# Antibody substitutions against an RNA-binding S4 domain protein

The target was an RNA-binding S4 domain-containing protein from Actinomycetes.

Target (residues unprefixed below): MAAEHEHTGGTVRVDSWIWCVRLTKSRSQAATACRAGHVKVNGERVKPAQAVKVGDEVRLLHAGRERVVVVSRLLAKRVGAPVAVEAYVDNSPPPPPRTDVLAMGLRDRGTGRPTKRDRRELERLHGRSRG

Starting Fv (heavy chain H:, light chain L:, each numbered sequentially): VH: EVQLVESGGGLIQPGGSLRLSCAASGLTDYRDLLSWVRQAPGKGLEWVSVIKSTSFISYADSVKGRFTISRDNSKNTLYLQMNSLRAEDTAVYYCARKGWGFDSWGQGTLVTVSS VL: DIQMTQSPSSLSASVGDRVTITCQASQDIDNNLNWYQQKPGKAPKLLIYDASKLQTGVPSRFSGSGSGTDFTFTISSLQPEDIATYYCQQDVSIPFTFGQGTRLEIK

A model of the two together, with the target as the first chain:
């Protein structure tokens, strides 16, 4: 009884919608994310062809970032950024810190252990960088 | 089976406040989209507000700034706080669950705003 | 906002008749259209979603068709229990909007 996850009313596929609202640079990237299990709709892994409706929560892991958005408008064409941000409510967690910038200063790292603040931040990001 | 039961309607003067409740049961998870839809006597249906968990809330323009939708997941209860009520808010207020359409409805509760 | 316009506003028909109600959207909504039945004194009931898909438990005499801006709801053989007001509703964008309704009576 898996028919619930396939909505053939087909206004917008989840891979197309992700691309239309500019969460990926191409539709192919969105489709690849779906097949890799990096897209969930309402908590469930979906195929690229899964249709979305207003109120669906789309969770996307892409380009080192988790996006969590709720569909507020269905779009059939890719739109500019001002229109795209109006088509969803953005509940995404903040992007991860840029540890690569800190790595360029590695000579400072060798003089001391990470601060308590640094350790707390790395532990908070633990699943993202290792998982 | 989803069941929705509204309460809290009544007679109130213009400018007053009233809180509607919708007791929900049979929801499969807390991510279900819940809504208020109203119907003025002898008139058609008007969508009022929607909530999906705490992360998605929207209102019709006619009620923005006056009505607040909220949800208490521990009690499986949806609320509509209505402030600064006006005569045109007089309606039967329905609680509804949205799937592919509004596929479950309560019986409605009447709100009358009159001097 | 997307405006939904139903036609006719009311009609009378005999048992056994084919009944047709139309709904027009002010902009392209693809197939994101739902139809509801509301009997007197009762809450609305979803009959059709996505323009043409029958909700579970709804009799097969009810059907819907259309896409884009023009939609049709049909009762193939009217029954006495079909006395109701029927509403279309777009499901493409918040705010969700309903047609003004069509009151159906039995002659």
């Amino acid at each position: 009884m898996a028919a619930e996850h396939e909505h053939t009313g087909g206004t917008v596929r989840v891979d197309s919608w992700i691309w239309c609202v500019r969460l990926t640079k191409s539709r192919s990237q969105a489709a690849t994310a779906c097949r890799a299990g990096h897209v969930k709709v309402n908590g469930e892994r979906v195929k690229p062809a899964q249709a979305v409706k207003v109120g669906d929560e789309v969770r996307l892991l892409h380009a080192g970032r988790e996006r969590v958005v709720v569909v507020s408008r269905l779009l059939a064409k890719r739109v500019g950024a001002p229109v795209a941000v109006e088509a969803y409510v953005d509940n995404s967690p903040p992007p991860p810190p840029r540890t690569d910038v800190l790595a360029m200063g590695l000579r400072d790292r060798g003089t001391g252990r990470p601060t308590k603040r640094d350790r707390r931040e790395l532990e908070r990001l633990h699943g993202r960088s290792r998982g | 089976e989803v069941q929705l039961v509204e309460s809290g309607g009544g007679l109130i003067q213009p400018g007053g406040s009233l809180r509607l409740s919708c007791a929900a049961s049979g929801l499969t998870d807390y991510r279900d989209l819940l809504s208020w839809v109203r119907q003025a006597p002898g008139k058609g249906l008007e969508w009022v507000s929607v909530i999906k968990s705490t992360s998605f809330i929207s209102y019709a323009d006619s009620v923005k700034g006056r009505f607040t939708i909220s949800r208490d997941n521990s009690k499986n209860t949806l609320y509509l706080q209505m402030n600064s009520l006006r005569a045109e808010d007089t309606a039967v207020y329905y609680c509804a669950r949205k799937g592919w359409g509004f596929d479950s409805w309560g019986q409605g509760t009447l709100v009358t705003v009159s001097s | 906002d997307i405006q939904m316009t139903q036609s006719p506003s009311s009609l009378s028909a005999s048992v056994g008749d084919r009944v047709t109600i139309t709904c027009q959207a002010s902009q392209d909504i693809d197939n994101n259209l739902n139809w509801y039945q509301q009997k007197p004194g009762k809450a609305p009931k979803l009959l059709i979603y996505d323009a043409s898909k029958l909700q579970t438990g709804v009799p097969s005499r009810f059907s819907g068709s259309g896409s884009g801006t023009d939609f049709t709801f049909t009762i193939s053989s009217l029954q006495p229990e079909d006395i109701a007001t029927y509403y279309c509703q777009q499901d493409v964008s918040i705010p969700f909007t309903f047609g003004q309704g069509t009151r159906l009576e039995i002659k």

All structures and binding outcomes here were computed, and none was tested experimentally.

## H:F56M and L:N31R

Changing F to M at position H:56 and N to R at position L:31 was predicted to diminish binding sharply. H:F56, in CDR-H2, had rested against G55, V70, S72 and V89, while L:N31, in CDR-L1, hydrogen-bonded to the G9 backbone. The mutant could not be placed reliably, and neither substitution could be singled out.

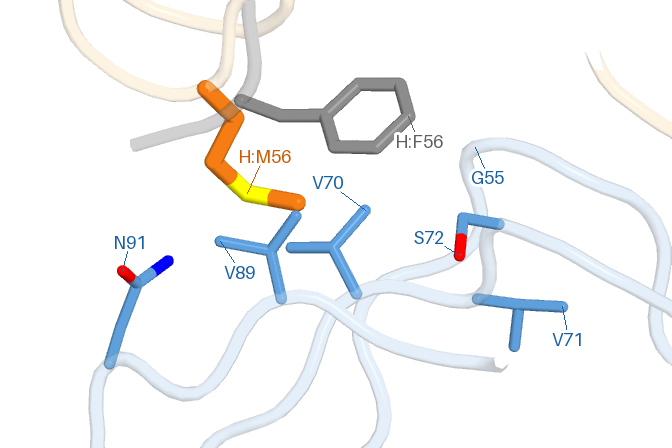
H:F56M overlaid on the earlier pose near G55, V70 and V89, with the old side chain gray, the new orange and the target blue. These views use one predicted model apiece and draw its polar contacts as dashes; only those that persist from model to model count as bonds in the text.

## H:K52L and L:N32V

K to L at position H:52, with N to V at position L:32, gave a far poorer predicted binder with no dependable pose. H:K52, in CDR-H2, had hydrogen-bonded to N42 and the G55 backbone, which a leucine side chain cannot do. L:N32 had only grazed T11 and L74, making the lysine the likelier loss.

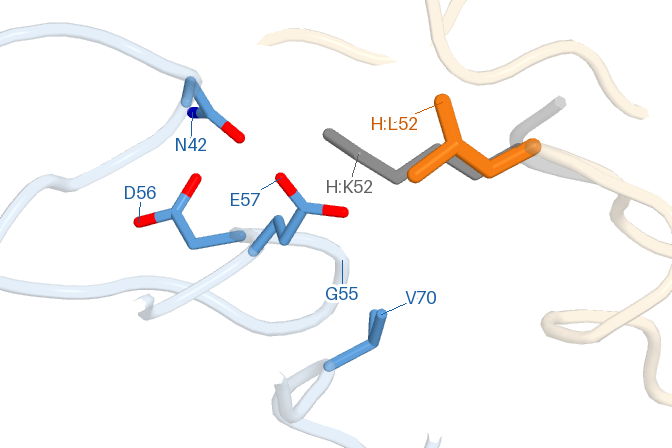
H:K52L overlaid on the earlier pose near N42 and G55.

## H:F56I

With F to I at position H:56 alone, predicted affinity fell steeply and the pose became uncertain. Hydrophobicity was apparently not enough: a short, branched side chain probably could not span the V70 and V89 surface as the flat ring had.

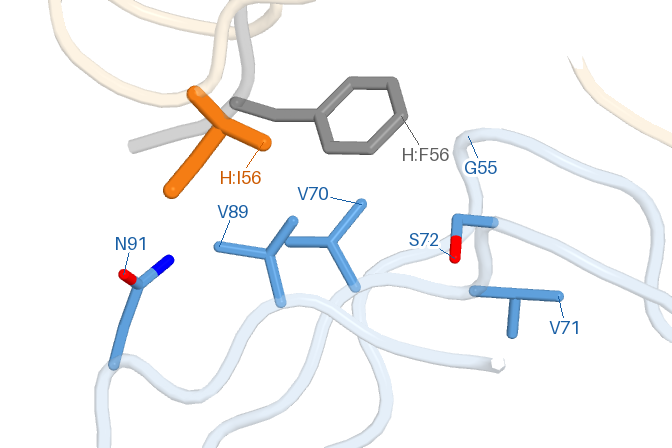
H:F56I overlaid on the earlier pose near V70, S72 and V89.

## L:D50N

D to N at position L:50 was superior by the score and became the current lead. This CDR-L2 residue went from brushing G9 to brushing G10 and T11. Meanwhile H:W100, in CDR-H3, gained contact with A51, and L:N31 moved from G9 to G10. Removing a charge may have let this target loop settle differently, though such light contacts left the cause unclear.

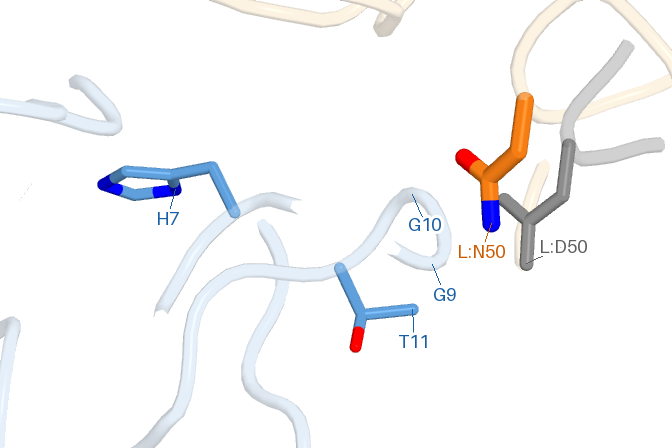
L:D50N beside G9, G10 and T11.

## L:V92E

The predicted effect of V to E at position L:92, in CDR-L3, was strongly negative. The glutamate kept both the main-chain hydrogen bond and the packing with L74, so the contacts did not explain the drop. A carboxylate may have been costly beside that nonpolar residue.

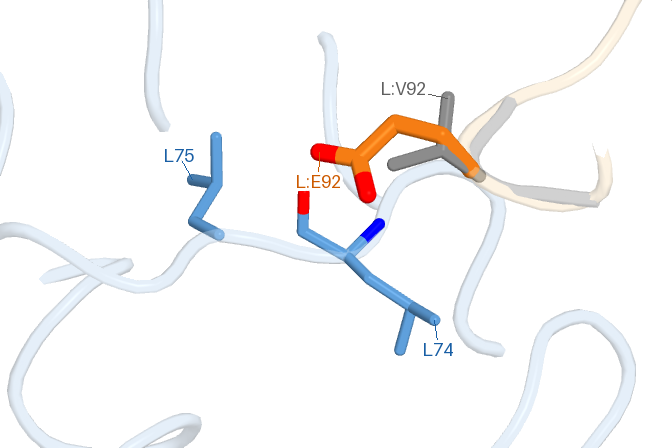
L:V92E beside L74 and L75.

## H:L33F

L to F at position H:33 was far inferior by the score, leaving no trustworthy pose. The CDR-H1 leucine had lain against G55. A glycine lets its neighbors approach the backbone closely, and there may have been no room for a ring.

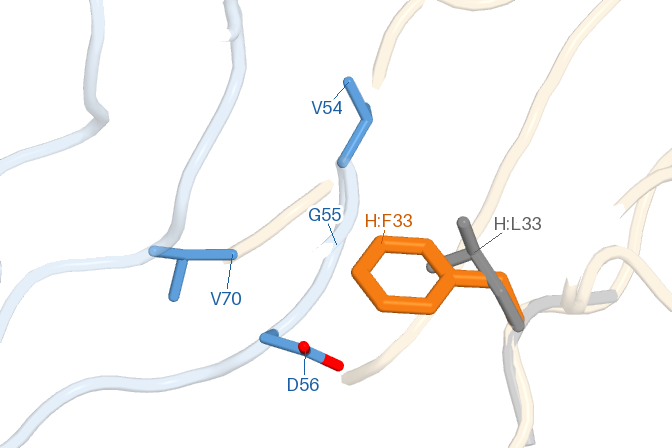
H:L33F overlaid on the earlier pose near V54 and G55.

## H:K52F and L:V92K

Predicted affinity fell heavily with K to F at position H:52 and V to K at position L:92. The pair removed the lysine's hydrogen-bonding group near N42 and G55 and put a charge where L74 had been. Either could have explained why no convincing complex emerged.

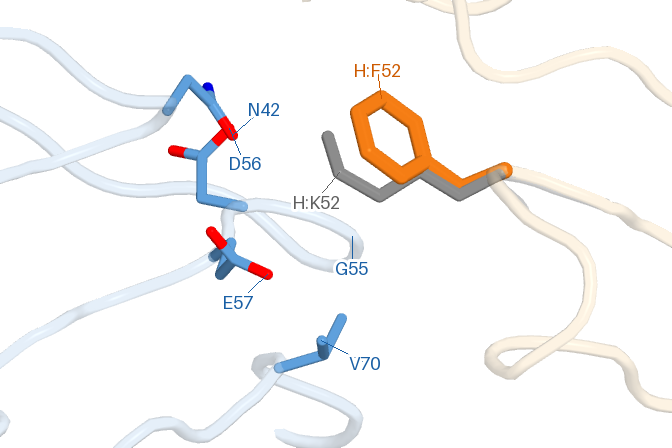
H:K52F overlaid on the earlier pose near N42 and G55.

## L:N31K and L:V92W

N to K at position L:31, together with V to W at position L:92, was predicted to boost binding, and both entered the current lead. L:W92 kept the main-chain bond to L74, added another hydrogen bond to that backbone, and spread onto V12, L75 and A76. L:K31 traded the asparagine's hold on G10 for contact with T11.

The pose shifted, bringing H:W100 against G10 and L:D30 against T11, while H:K52 stopped packing against G55. The indole's broad nonpolar coverage was a plausible source of the gain, but it was never tested alone.

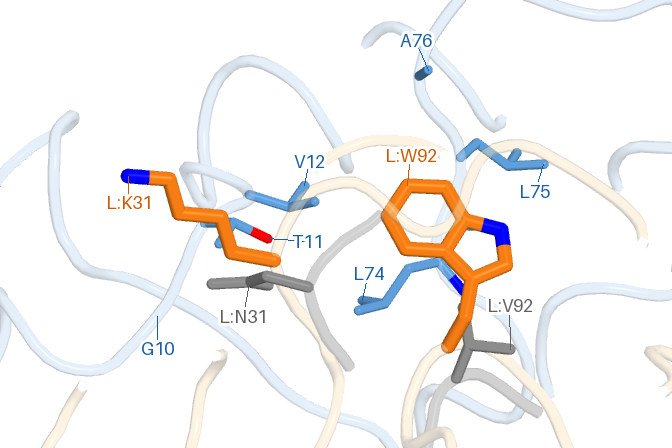
L:V92W and L:N31K with T11, V12, L74, L75 and A76.

## H:R31Y

R to Y at position H:31 left predicted affinity essentially unchanged, and was not kept. The CDR-H1 tyrosine retained contact with N42 and reached G43, suggesting that this spot did not require a positive charge.

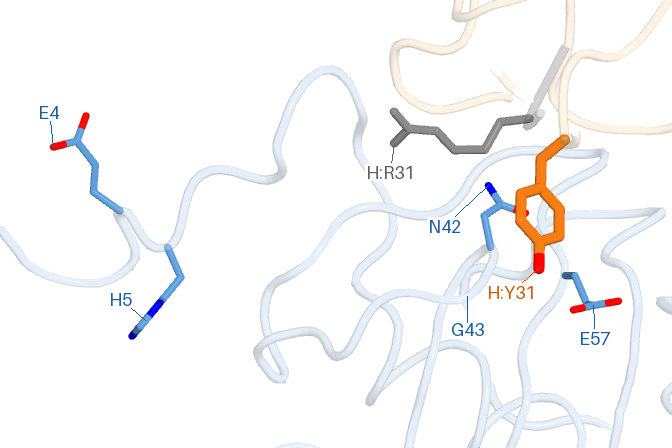
H:R31Y beside N42 and G43.

## H:L33E and L:S93N

Combining L to E at position H:33 with S to N at position L:93 produced a much poorer predicted binder that could not be positioned with confidence. The leucine had met G55, and the CDR-L3 serine R73. Burying a charge against G55 could have been responsible, though the asparagine was not ruled out.

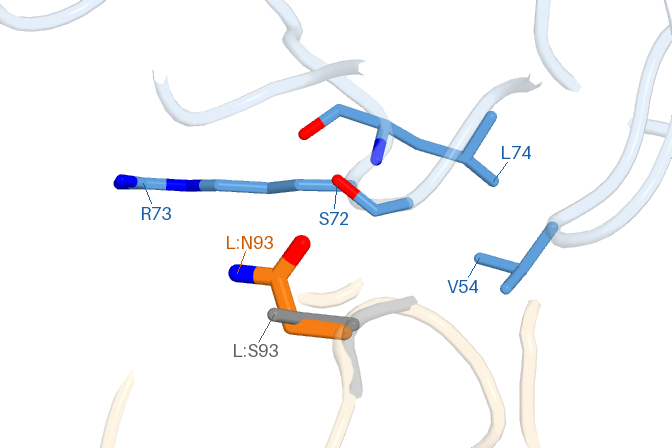
L:S93N overlaid on the earlier pose near S72 and R73.

## H:D29N and L:F96Y

D to N at position H:29 and F to Y at position L:96 had a strongly negative predicted effect, with no reliable pose. H:D29 had made no consistent target contact, whereas L:F96, in CDR-L3, sat against V54. An added hydroxyl might have fitted that nonpolar spot badly, but an indirect effect through CDR-H1 remained possible.

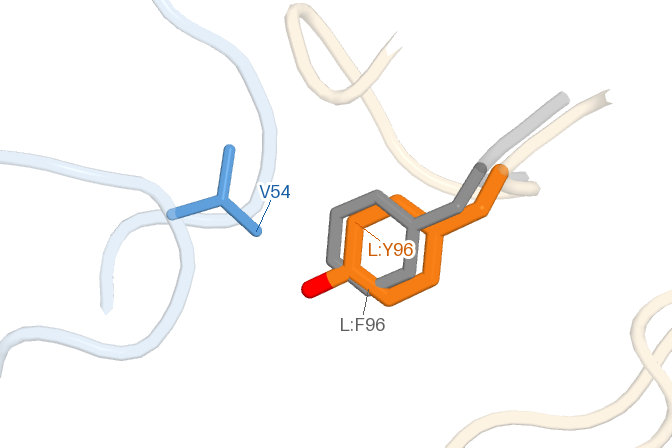
L:F96Y beside V54.

## H:L33I

L to I at position H:33 was inferior by the score. The isoleucine still touched G55, and L:N32 gained contact with T11, so no lost contact accounted for the result. Given the phenylalanine result, this site seemed sensitive to shape as well as size.

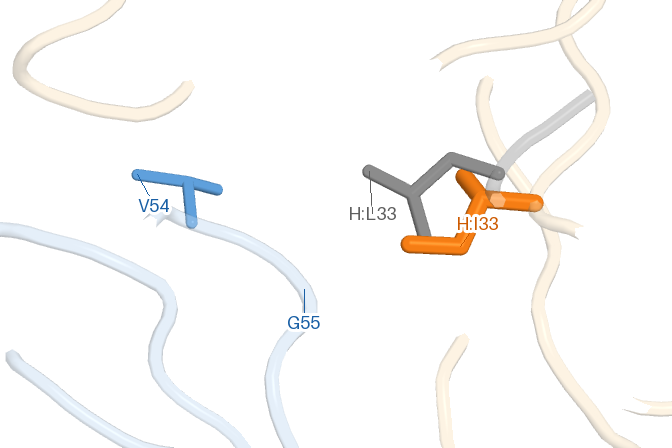
H:L33I beside V54 and G55.

## H:F56N

F to N at position H:56 was predicted to diminish binding greatly, and no credible pose remained. A small polar amide was presumably a poor replacement for the ring that had covered G55, V70 and V89 in the current lead.

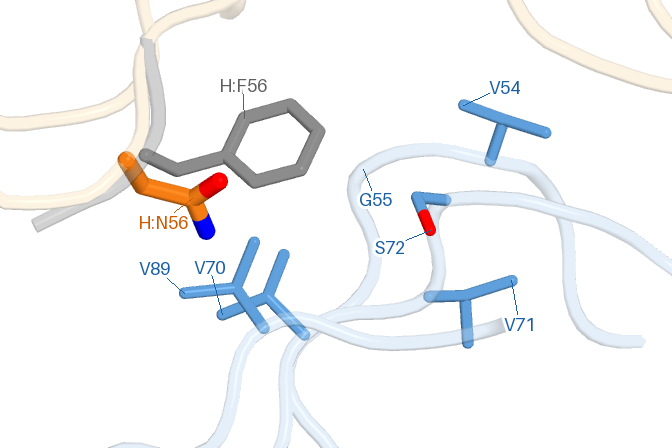
H:F56N overlaid on the earlier pose near G55, V70 and V89.

## H:S55N and H:F56W

S to N at position H:55, with F to W at position H:56, scored about level with the current lead, which stayed in place. H:W56 preserved the phenylalanine's contacts, reached V54 and hydrogen-bonded to S72, while H:N55 lost the serine's hydrogen bond to N91. These effects may have canceled. Unlike the nonaromatic replacements, tryptophan was tolerated, at least in this pairing.

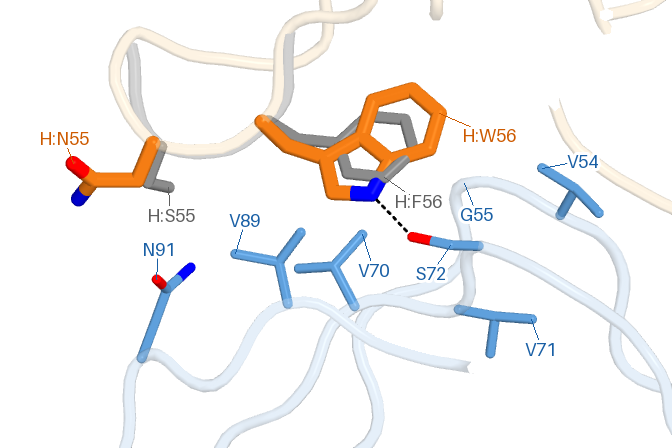
H:F56W and H:S55N with V54, V70, S72, V89 and N91.

## L:Y49W

The predicted effect of Y to W at position L:49 was neutral, and the current lead was retained. Neither ring at this framework position engaged the target consistently.

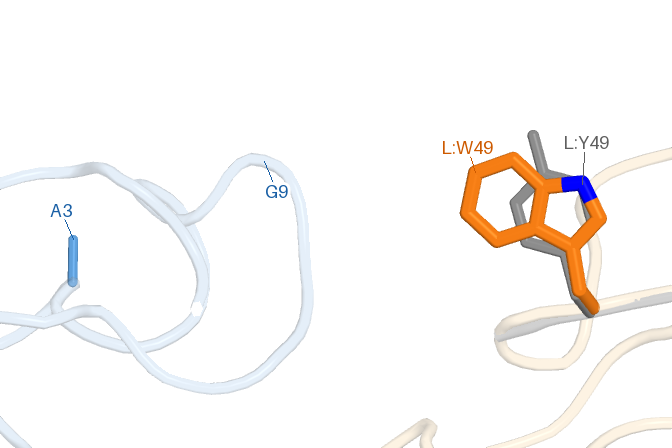
L:Y49W with A3 and G9.

## H:S58F and L:D30L

With S to F at position H:58 and D to L at position L:30, predicted affinity rose, and the mutant became the current lead. The CDR-H2 serine had made no lasting contact, but H:F58 lay against S72 and V89. L:L30 met G10, where the aspartate had met T11.

The pose shifted as well. H:K52 gained V70 but lost its hydrogen bond to N42, H:F56 gained V71, and H:W100 left G9 and G10 while gaining V52. Extra nonpolar packing probably helped, although the two substitutions could not be credited separately.

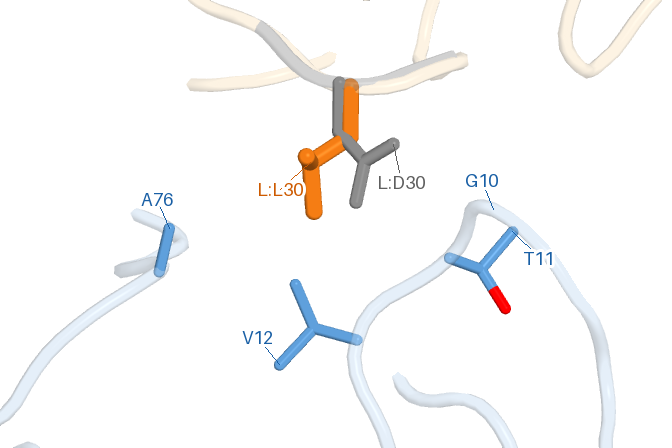
L:D30L near G10, T11 and V12.

## The final design and what the target wants

That mutant was the best overall, carrying H:S58F, L:D30L, L:N31K, L:D50N and L:V92W. It was a far better predicted binder than the starting Fv, with a confidently modeled interface.

Final Fv: VH: EVQLVESGGGLIQPGGSLRLSCAASGLTDYRDLLSWVRQAPGKGLEWVSVIKSTSFIFYADSVKGRFTISRDNSKNTLYLQMNSLRAEDTAVYYCARKGWGFDSWGQGTLVTVSS VL: DIQMTQSPSSLSASVGDRVTITCQASQDILKNLNWYQQKPGKAPKLLIYNASKLQTGVPSRFSGSGSGTDFTFTISSLQPEDIATYYCQQDWSIPFTFGQGTRLEIK

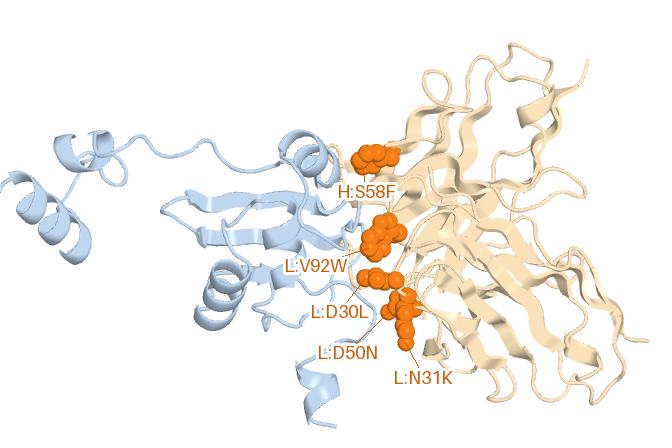
The final complex, with the target pale blue, the binder pale orange and substituted side chains as orange spheres.

The predictions favored aromatic coverage of two largely nonpolar patches: H:F56 and H:F58 on the strand surface around V70 and V89, and L:W92 across V12, L74, L75 and A76. Between them, L:I94 and L:F96 met V54, and H:W100 covered A51 to K53. Leucine was the preferred fit at H:33, against G55.

Hydrogen bonds to the target backbone complemented this packing, from H:K52 to G55, L:I94 to S72, L:W92 to L74 and L:K31 to G10. Near the G9 to T11 loop, the favored designs had neutral residues in place of aspartates at L:50 and L:30.

The predictions argued against nonaromatic residues at H:56, a ring or β-branching at H:33, and glutamate at L:92. Hydrophobic replacements for H:K52 and tyrosine at L:96 also looked risky, though they were tried only alongside other substitutions.